User: The target is a MerR family transcriptional regulator from Nitrospirota: MPKSESIQRWVIYKQDDSGEEVCCLTLEGLARFSRLPLSSVRRMQEEGLISPMAGADRLFPQEMIRRIVKIERLRTQLQIDLGGVEVILRLLDRMELLERELAALRRERPFP

The starting binder is an antibody Fv: VH: EVQLQQSGPELVKPGASVKMSCKASGYTFTSHRMHWVKQKPGQGLEWIGYIYPKDGDTKYNEKFKGKATLTSDKSSSTAYMELSSLTSEDSAVYYCARDPIFRYWGQGTLVTVSA VL: DIVMTQSPATLSVTPGDRVSLSCRASQSVEDYLHWYRQKSHESPRLLIKYATTLQSGIPSRFSGSGSGSDFTLSINSVEPEDVGVYYCQNGYDVPLTFGSGTKLEIK

Co-folded model of the target and the binder:
């Protein structure tokens, strides 16, 4: 017999630290909304590329959908494994930080 | 490649505190939660809690609130657990393990509380 | 807290036997159920994740079945190196909890 599946297992609303309601996704929800197999998204979590919300082990913020799509795009366009994607994302994050620091320093030292 | 190297065994007196370490290598320390698990001699496994080194977020099993304190140091890729007010019930092997699906475990730190 | 109940507590077998270890959760954990084996004086080793998925590097004689609250770990032909204590783990919600274990022995 096929098992009954609830759509609510994809999206759950929780209160944040300030008491405001936020929309969270289960790992199944992430797979559904990113249009990827659950196994693929589970591997992304196992490789540390996506993380649950603070204080929750099974729930993810909505922006992880965008991150998952980016991960899959990098994986397929560069034909690399998730380990390679992890390195690329770390390098890109570091570059963005350095660019922000450089811009801040240039604002403090205007050209003569 | 992933390795979790724990600090050596501890022999301590009742009422004292002990702080043990779990040094991580072979992966991005800040991308994974570090969990701690207790195992009394000849007994099963009991989850203590986790720390997420990225932001310092912690979660504790209620049984260990006030007993265990979890911290981490990003610069050395090391997680720490401090146990306070030790009693004979705290004599156990303590493991660190990465993620809530525990593929990677440290070798364990034996704590013996003896008068 | 989700209570994980394992049976039997001890299982004595002969090499080549097919065995099944039971794990029951006090409430549904969906497929967030993981199995470990701990050999004497060693750290636990992950065998099965998400109830049915064989961890990389684990022999194919191991398999997992079940979902919700009733789970089974099966070994289709026990080998001497399979001696140890087997634990199931709730990965659904904190506190993460383990069963009391099933000790597998060779007669």
């Amino acid at each position: 017999m096929p098992k009954s599946e609830s759509i609510q297992r994809w999206v759950i609303y929780k209160q944040d630290d300030s008491g405001e309601e936020v929309c969270c996704l289960t790992l199944e929800g992430l797979a559904r909304f990113s249009r990827l197999p659950l196994s693929s998204v589970r591997r992304m979590q196992e490789e540390g590329l996506i993380s649950p919300m603070a204080g929750a082990d099974r729930l993810f913020p909505q922006e992880m959908i965008r991150r998952i799509v980016k991960i899959e795009r990098l994986r397929t366009q560069l034909q690399i494994d998730l380990g390679g994607v992890e390195v690329i994302l770390r390098l890109l994050d570091r570059m963005e930080l350095l660019e922000r620091e450089l811009a801040a320093l240039r604002r403090e030292r205007p050209f003569p | 490649e992933v390795q979790l190297q724990q600090s050596g065994p501890e022999l301590v007196k009742p009422g004292a505190s002990v702080k043990m370490s779990c040094k991580a290598s072979g992966y991005t320390f800040t991308s994974h939660r570090m969990h701690w698990v207790k195992q009394k001699p000849g007994q099963g496994l009991e989850w203590i809690g986790y720390i997420y080194p990225k932001d310092g977020d912690t979660k504790y099993n209620e049984k260990f609130k006030g007993k265990a304190t979890l911290t981490s140091d990003k610069s050395s890729s090391t997680a720490y657990m401090e146990l306070s007010s030790l009693t004979s019930e705290d004599s156990a092997v303590y493991y660190c393990a990465r993620d809530p699906i525990f593929r990677y475990w440290g070798q364990g730190t034996l704590v013996t509380v003896s008068a | 807290d989700i209570v994980m109940t394992q049976s039997p507590a001890t299982l004595s077998v002969t090499p080549g036997d097919r065995v099944s270890l039971s794990c029951r959760a006090s409430q549904s954990v969906e497929d967030y159920l993981h199995w470990y084996r701990q050999k004497s004086h060693e750290s636990p080793r992950l065998l099965i994740k998400y109830a049915t998925t064989l961890q990389s590097g684990i022999p194919s004689r191991f398999s997992g079945s079940g979902s919700g609250s009733d789970f089974t770990l099966s070994i289709n032909s026990v080998e001497p190196e399979d001696v140890g204590v087997y634990y199931c783990q709730n990965g659904y919600d904190v506190p993460l909890t383990f069963g009391s274990g099933t000790k597998l022995e060779i007669k």

Where does it sit on the target?

Expert: With each chain numbered sequentially, not by an antibody scheme, it covers the target helix bearing Arg42, Glu46 and Glu47, and the following loop from Gly48 to Arg58. It also reaches target Glu86 and Arg90. All the structures and binding outcomes here are predicted rather than measured.

User: The first swap is heavy-chain H32Y, in CDR-H1, where the histidine rests against target Glu47 and Gly48. What happens?

Expert: Computed binding stays about level, so the starting design stands. The tyrosine keeps that packing and hydrogen-bonds to the backbone of target Glu46, Glu47 and Gly48. Nearby contacts shift too, with heavy-chain Arg33 trading a backbone bond at target Pro52 for one at Ala56. The added contacts bring no clear benefit.

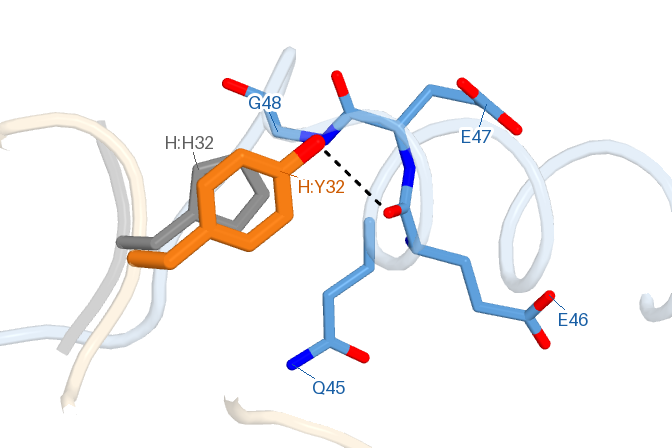
Heavy-chain H32Y is shown with the old side chain in gray, the new one in orange, and target Gln45 to Gly48 in blue. In every panel, a dashed line is a polar contact in that particular model; the text follows the consensus of the predictions, so the two can differ.

User: Heavy-chain Tyr52, in CDR-H2, lies against target Ser51 and hydrogen-bonds to it. What does Y52H do?

Expert: Computed binding goes up, making this the best design so far. The histidine only grazes target Ser51, and light-chain Tyr32 loses its hydrogen bond to target Glu28. A smaller ring may sit more easily beside the loop, but the contacts do not explain the gain.

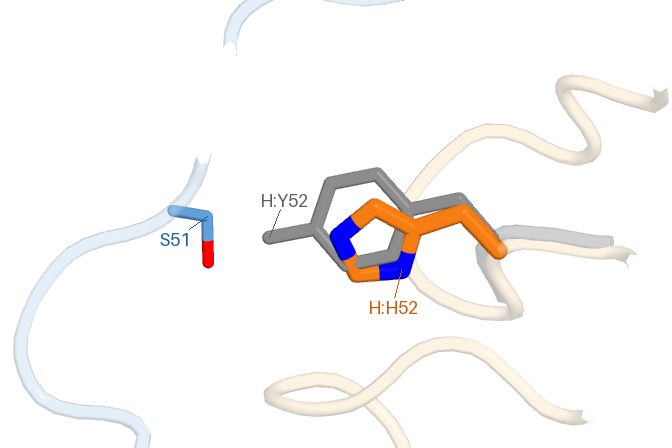
Heavy-chain Y52H is shown beside target Ser51.

User: Building on that, what about light-chain Y50R? This CDR-L2 tyrosine leans on target Arg42.

Expert: It sends computed binding sharply down, and the swap is dropped. No reliable pose emerges, so new contacts cannot be read. A plausible cause is that a positive charge replaces an aromatic ring right beside the target's positive arginine.

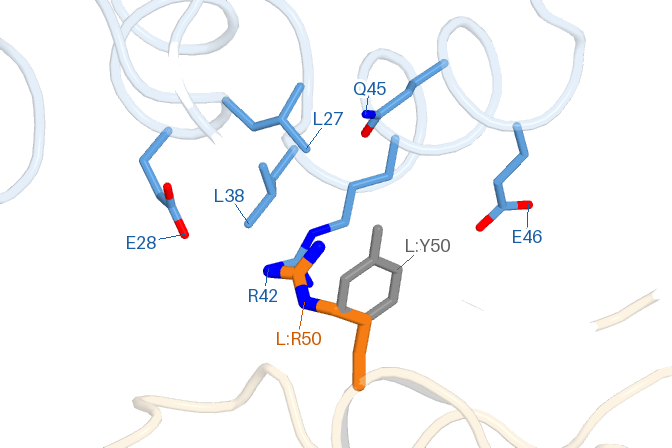
Light-chain Y50R is laid onto the earlier design's pose, near target Leu27, Arg42 and Glu46.

User: And if light-chain Y50W replaces that same tyrosine against target Arg42?

Expert: There is little change in computed binding, and tyrosine stays. Tryptophan still lies against target Arg42 and also reaches Leu27. Either aromatic face seems able to accommodate the arginine, with no evident reward for the larger ring.

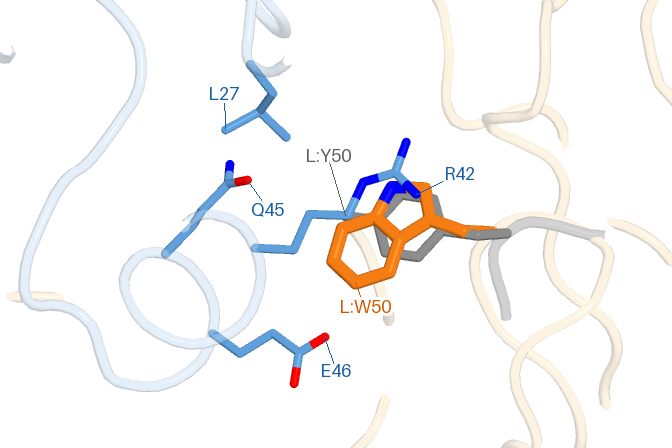
Light-chain Y50W appears with target Leu27, Arg42, Gln45 and Glu46.

User: How does light-chain Y50K fare at that contact with target Arg42?

Expert: Computed binding goes far down, so tyrosine is again retained. The complex cannot be placed with confidence. Both positive side chains fare badly here while both aromatics serve, which suggests that target Arg42 favors a ring and repels a like charge.

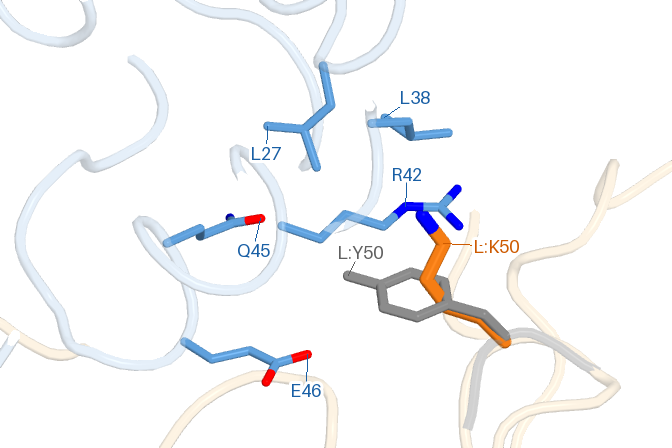
Light-chain Y50K is overlaid on the earlier design's pose, near target Leu27, Arg42 and Glu46.

User: Light-chain D93G/L96Y changes CDR-L3. Its Asp93 forms a salt bridge with target Arg58 but sits near the negative target Asp57, while its Leu96 has no lasting target contact. What is the result?

Expert: Together the swaps push computed binding up, and both enter the best design so far. Each new residue just brushes target Asp57. Heavy-chain Arg33 now packs against target Pro52, and heavy-chain Lys59 hydrogen-bonds to the backbone of target Gly55. Relieving repulsion between the aspartates may outweigh the lost salt bridge, though neither swap can be credited alone.

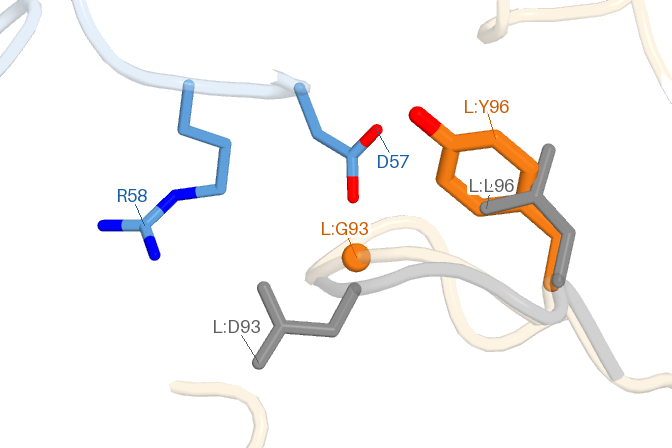
Light-chain D93G/L96Y is shown with target Asp57 and Arg58.

User: Besides touching target Pro52, heavy-chain Arg33 in CDR-H1 hydrogen-bonds to the backbone of target Met53 and Ala56. What follows from R33Y?

Expert: Computed binding goes down steeply, and arginine is kept. Tyrosine makes only glancing contact with target Pro52, Met53 and Ala54. Arginine can donate hydrogen bonds to several backbone carbonyls at once, an arrangement that a rigid ring with a hydroxyl probably cannot reproduce.

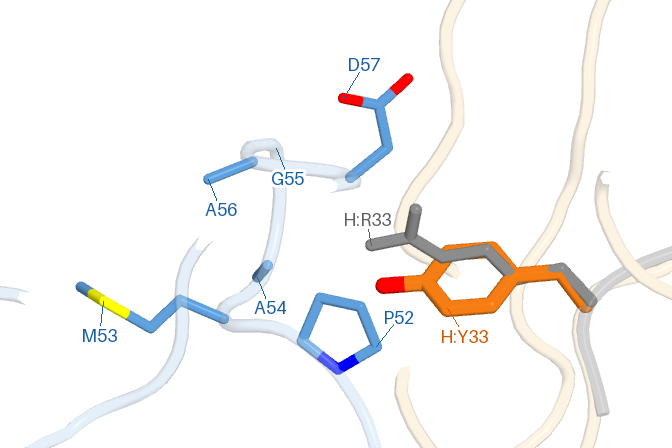
Heavy-chain R33Y is shown along target Pro52 to Asp57.

User: Light-chain Tyr32, in CDR-L1, rests on target Arg58. How does the Y32K design compare?

Expert: Its computed binding is far down on the best design so far, so it is set aside. There is no dependable pose to inspect. The swap likely removes a favorable surface for target Arg58 and puts a repelling charge in its place.

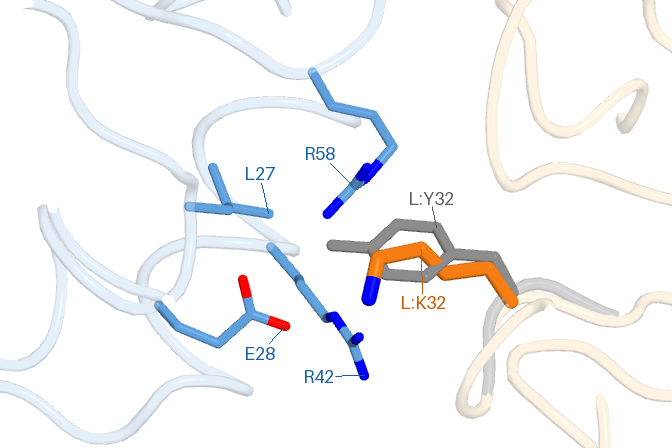
Light-chain Y32K is laid onto the earlier design's pose, with target Leu27, Glu28, Arg42 and Arg58.

User: What about heavy-chain R33M, replacing the arginine that meets target Pro52, Met53 and Ala56?

Expert: Computed binding goes down by a wide margin, and the swap is discarded. Methionine preserves the packing against target Pro52 but cannot make the backbone hydrogen bonds, and heavy-chain Lys59 loses its bond to target Gly55. Length and packing alone appear insufficient here.

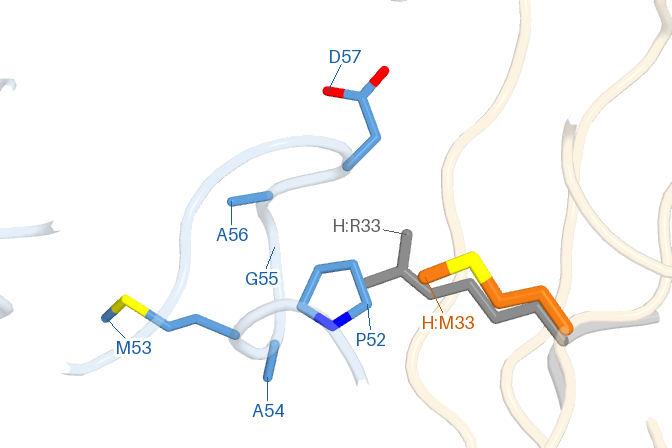
Heavy-chain R33M appears beside target Pro52 to Asp57.

User: Heavy-chain His32 still touches target Glu47 and Gly48. What does H32Y do in the current design?

Expert: Once again computed binding hardly moves, and histidine remains. Tyrosine packs against target Glu46, Glu47 and Gly48 and hydrogen-bonds to their backbone. Those bonds may only repay the cost of displacing water from the same groups.

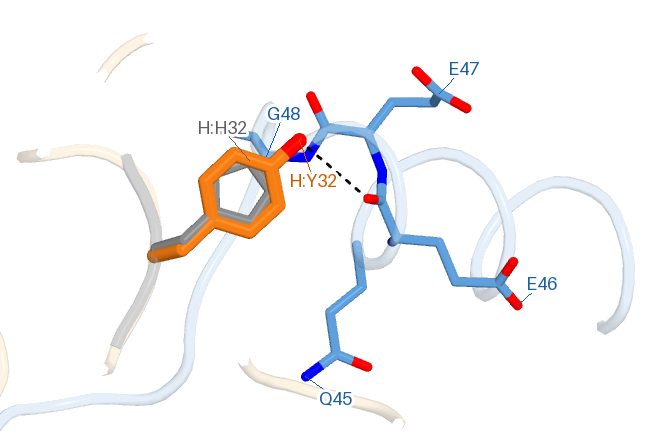
Heavy-chain H32Y is shown with target Gln45 to Gly48.

User: Light-chain Val94, in CDR-L3, sits against target Asp57 and hydrogen-bonds to it through its own backbone. What happens with V94S?

Expert: Computed binding goes up, and serine joins the best design so far. It keeps the backbone bond and adds one from its hydroxyl to target Asp57. That aspartate also gains a salt bridge with heavy-chain Lys59, plus packing and a hydrogen bond from light-chain Tyr96. Replacing a greasy branch with a small donor seems to let a polar pocket form around the carboxylate.

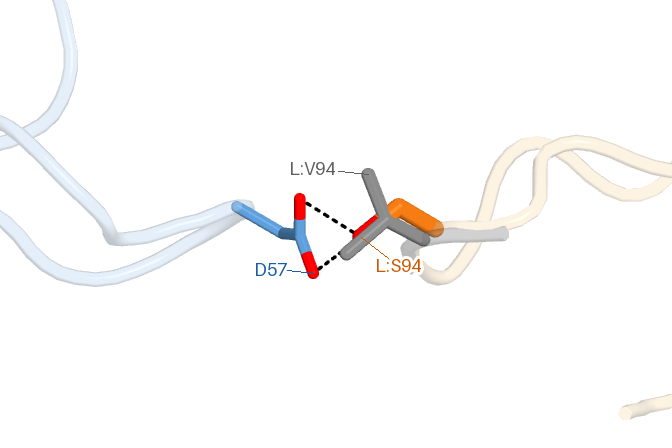
Light-chain V94S is shown next to target Asp57.

User: Heavy-chain Tyr50, in CDR-H2, lightly brushes target Gly55, Ala56 and Asp57. How does Y50I do?

Expert: It takes computed binding down, so tyrosine stays. Isoleucine makes no consistent target contact, and heavy-chain Arg33 loses its packing with target Pro52 and its bond to the Met53 backbone. The ring may matter mainly by holding that arginine in position.

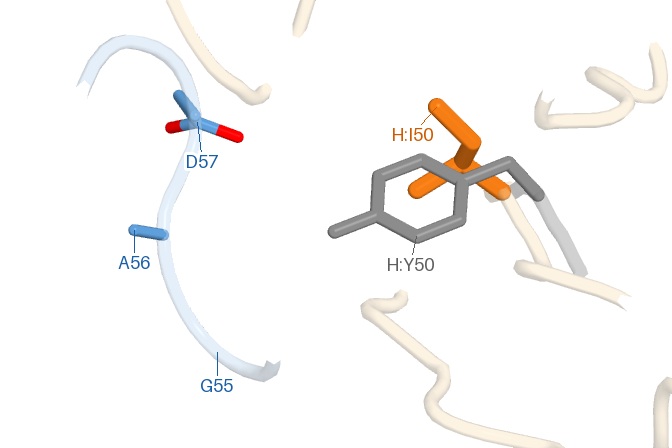
Heavy-chain Y50I appears with target Gly55, Ala56 and Asp57.

User: In CDR-H3, heavy-chain Ile101 presses against target Glu46. What does I101Y bring?

Expert: Computed binding goes down, and isoleucine is retained. Tyrosine keeps the packing and adds a hydrogen bond to target Glu46. However, heavy-chain His32 no longer packs against target Glu47, nor light-chain Lys49 against target Glu46. The bulkier ring may unsettle its neighbors at a cost the new bond cannot cover.

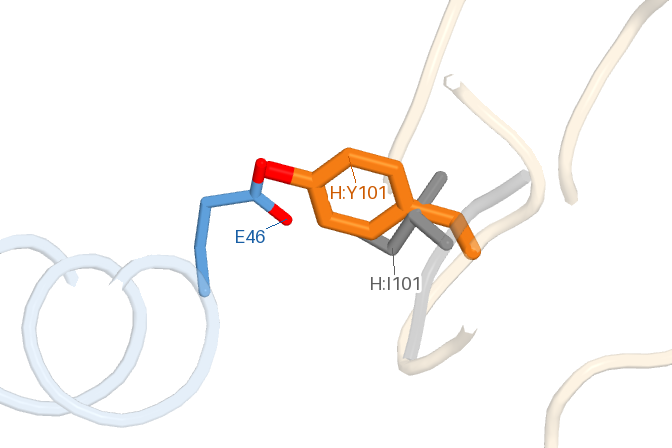
Heavy-chain I101Y is shown beside target Glu46.

User: Suppose heavy-chain R33P replaces the arginine contacting target Pro52, Met53 and Ala56. What then?

Expert: Computed binding goes down, and arginine keeps its place. Proline has no stable contact with the target and, like tyrosine and methionine, does not supply the backbone bonds, which probably accounts for the loss. The contacts do not explain why its penalty is milder than theirs.

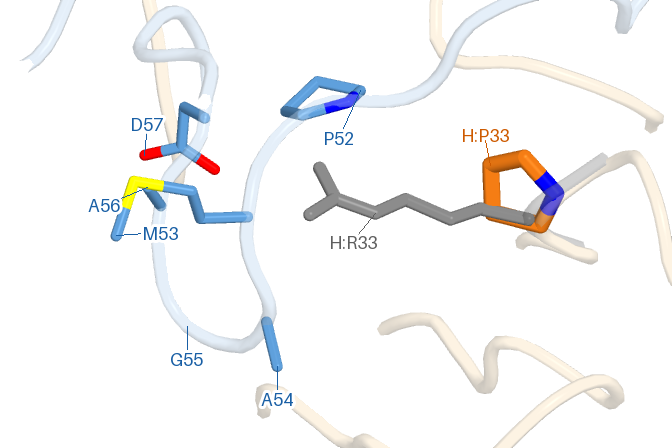
Heavy-chain R33P is shown near target Pro52 to Asp57.

User: Light-chain Asp31, in CDR-L1, forms a salt bridge with target Arg42. What is the effect of D31Y?

Expert: Computed binding goes a long way down, so aspartate stays. Tyrosine hydrogen-bonds to target Glu28 and Arg42 and lies against Leu38 and Arg42. These neutral contacts apparently cannot make up for the lost charge pairing.

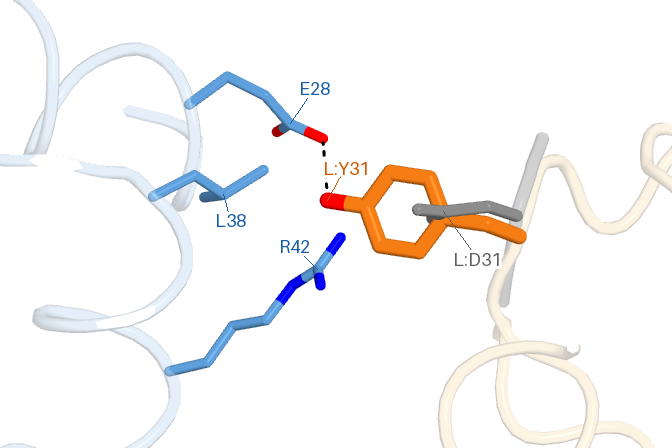
Light-chain D31Y appears with target Glu28, Leu38 and Arg42.

User: Light-chain V29I/E30D alters neighboring CDR-L1 residues, neither in steady contact with the target. How does it turn out?

Expert: Computed binding is essentially unchanged, and the pair is not carried forward. The isoleucine still makes no regular target contact, while the aspartate lies near the like charge of target Glu28. These conservative swaps may be too peripheral to matter much.

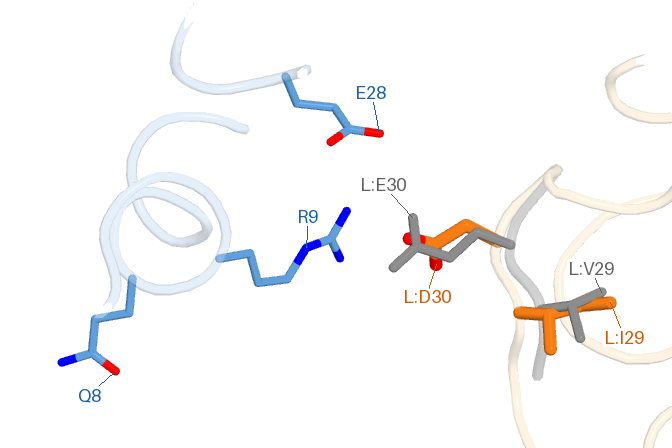
Light-chain V29I/E30D is shown with target Gln8, Arg9 and Glu28.

User: And heavy-chain R103K, where the CDR-H3 arginine has no sustained target contact?

Expert: Computed binding holds about steady, leaving the best design so far as it is. Lysine does not engage the target either, although light-chain Asp31 now lies near the negative target Glu28. Keeping the same charge away from the interface probably disturbs little.

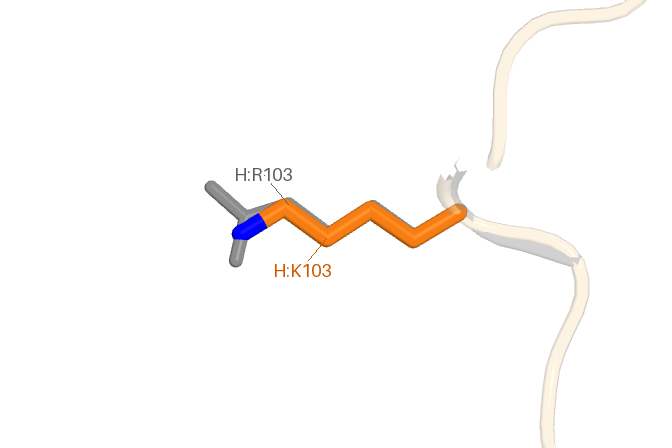
Heavy-chain R103K is shown with no target residue close enough to draw.

User: Which design is best overall?

Expert: It carries heavy-chain Y52H and light-chain D93G/V94S/L96Y. Its computed binding is far above that of the start, and its interface is predicted with confidence.

Its sequence is: VH: EVQLQQSGPELVKPGASVKMSCKASGYTFTSHRMHWVKQKPGQGLEWIGYIHPKDGDTKYNEKFKGKATLTSDKSSSTAYMELSSLTSEDSAVYYCARDPIFRYWGQGTLVTVSA VL: DIVMTQSPATLSVTPGDRVSLSCRASQSVEDYLHWYRQKSHESPRLLIKYATTLQSGIPSRFSGSGSGSDFTLSINSVEPEDVGVYYCQNGYGSPYTFGSGTKLEIK

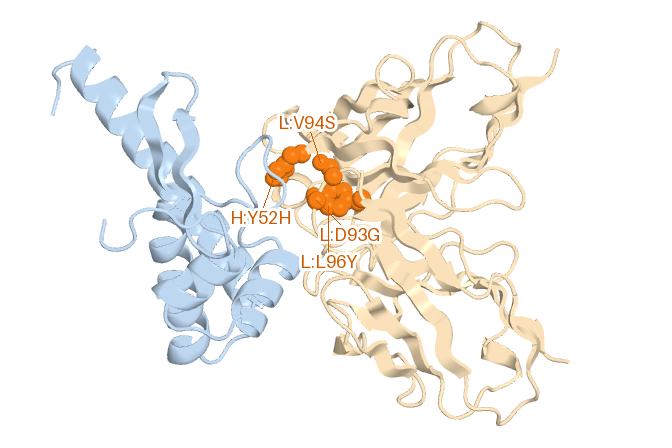
The whole final complex is shown with the target in pale blue, the binder in pale orange, and side chains that differ from the start as orange spheres.

User: What does this target want from a binder?

Expert: Along the target loop, the predictions favor hydrogen-bond donors. Heavy-chain Arg33 bonds to the backbone of target Met53 and Ala56, perhaps braced by heavy-chain Tyr50. Target Asp57 is best served by light-chain Ser94 and Tyr96 together with the positive heavy-chain Lys59, and possibly by having no acid at light-chain position 93. Beside target Ser51, histidine is preferred to tyrosine at heavy-chain position 52.

For the target's arginines, the predictions favor rings and a well-placed acid: light-chain Tyr32 against target Arg58, and light-chain Asp31 plus tyrosine or tryptophan at light-chain position 50 against target Arg42. Target Glu46 suits the compact heavy-chain Ile101 and pairs with light-chain Lys49. That lysine is never varied, nor are light-chain Tyr92 at target Arg58 and heavy-chain Thr28 at target Glu86 and Arg90, so their importance is untested.

The predictions argue against positive charges facing the target's arginines, replacing heavy-chain Arg33 or the ring at heavy-chain position 50, and putting tyrosine in place of light-chain Asp31 or heavy-chain Ile101. Extra contacts alone do not reliably raise computed binding.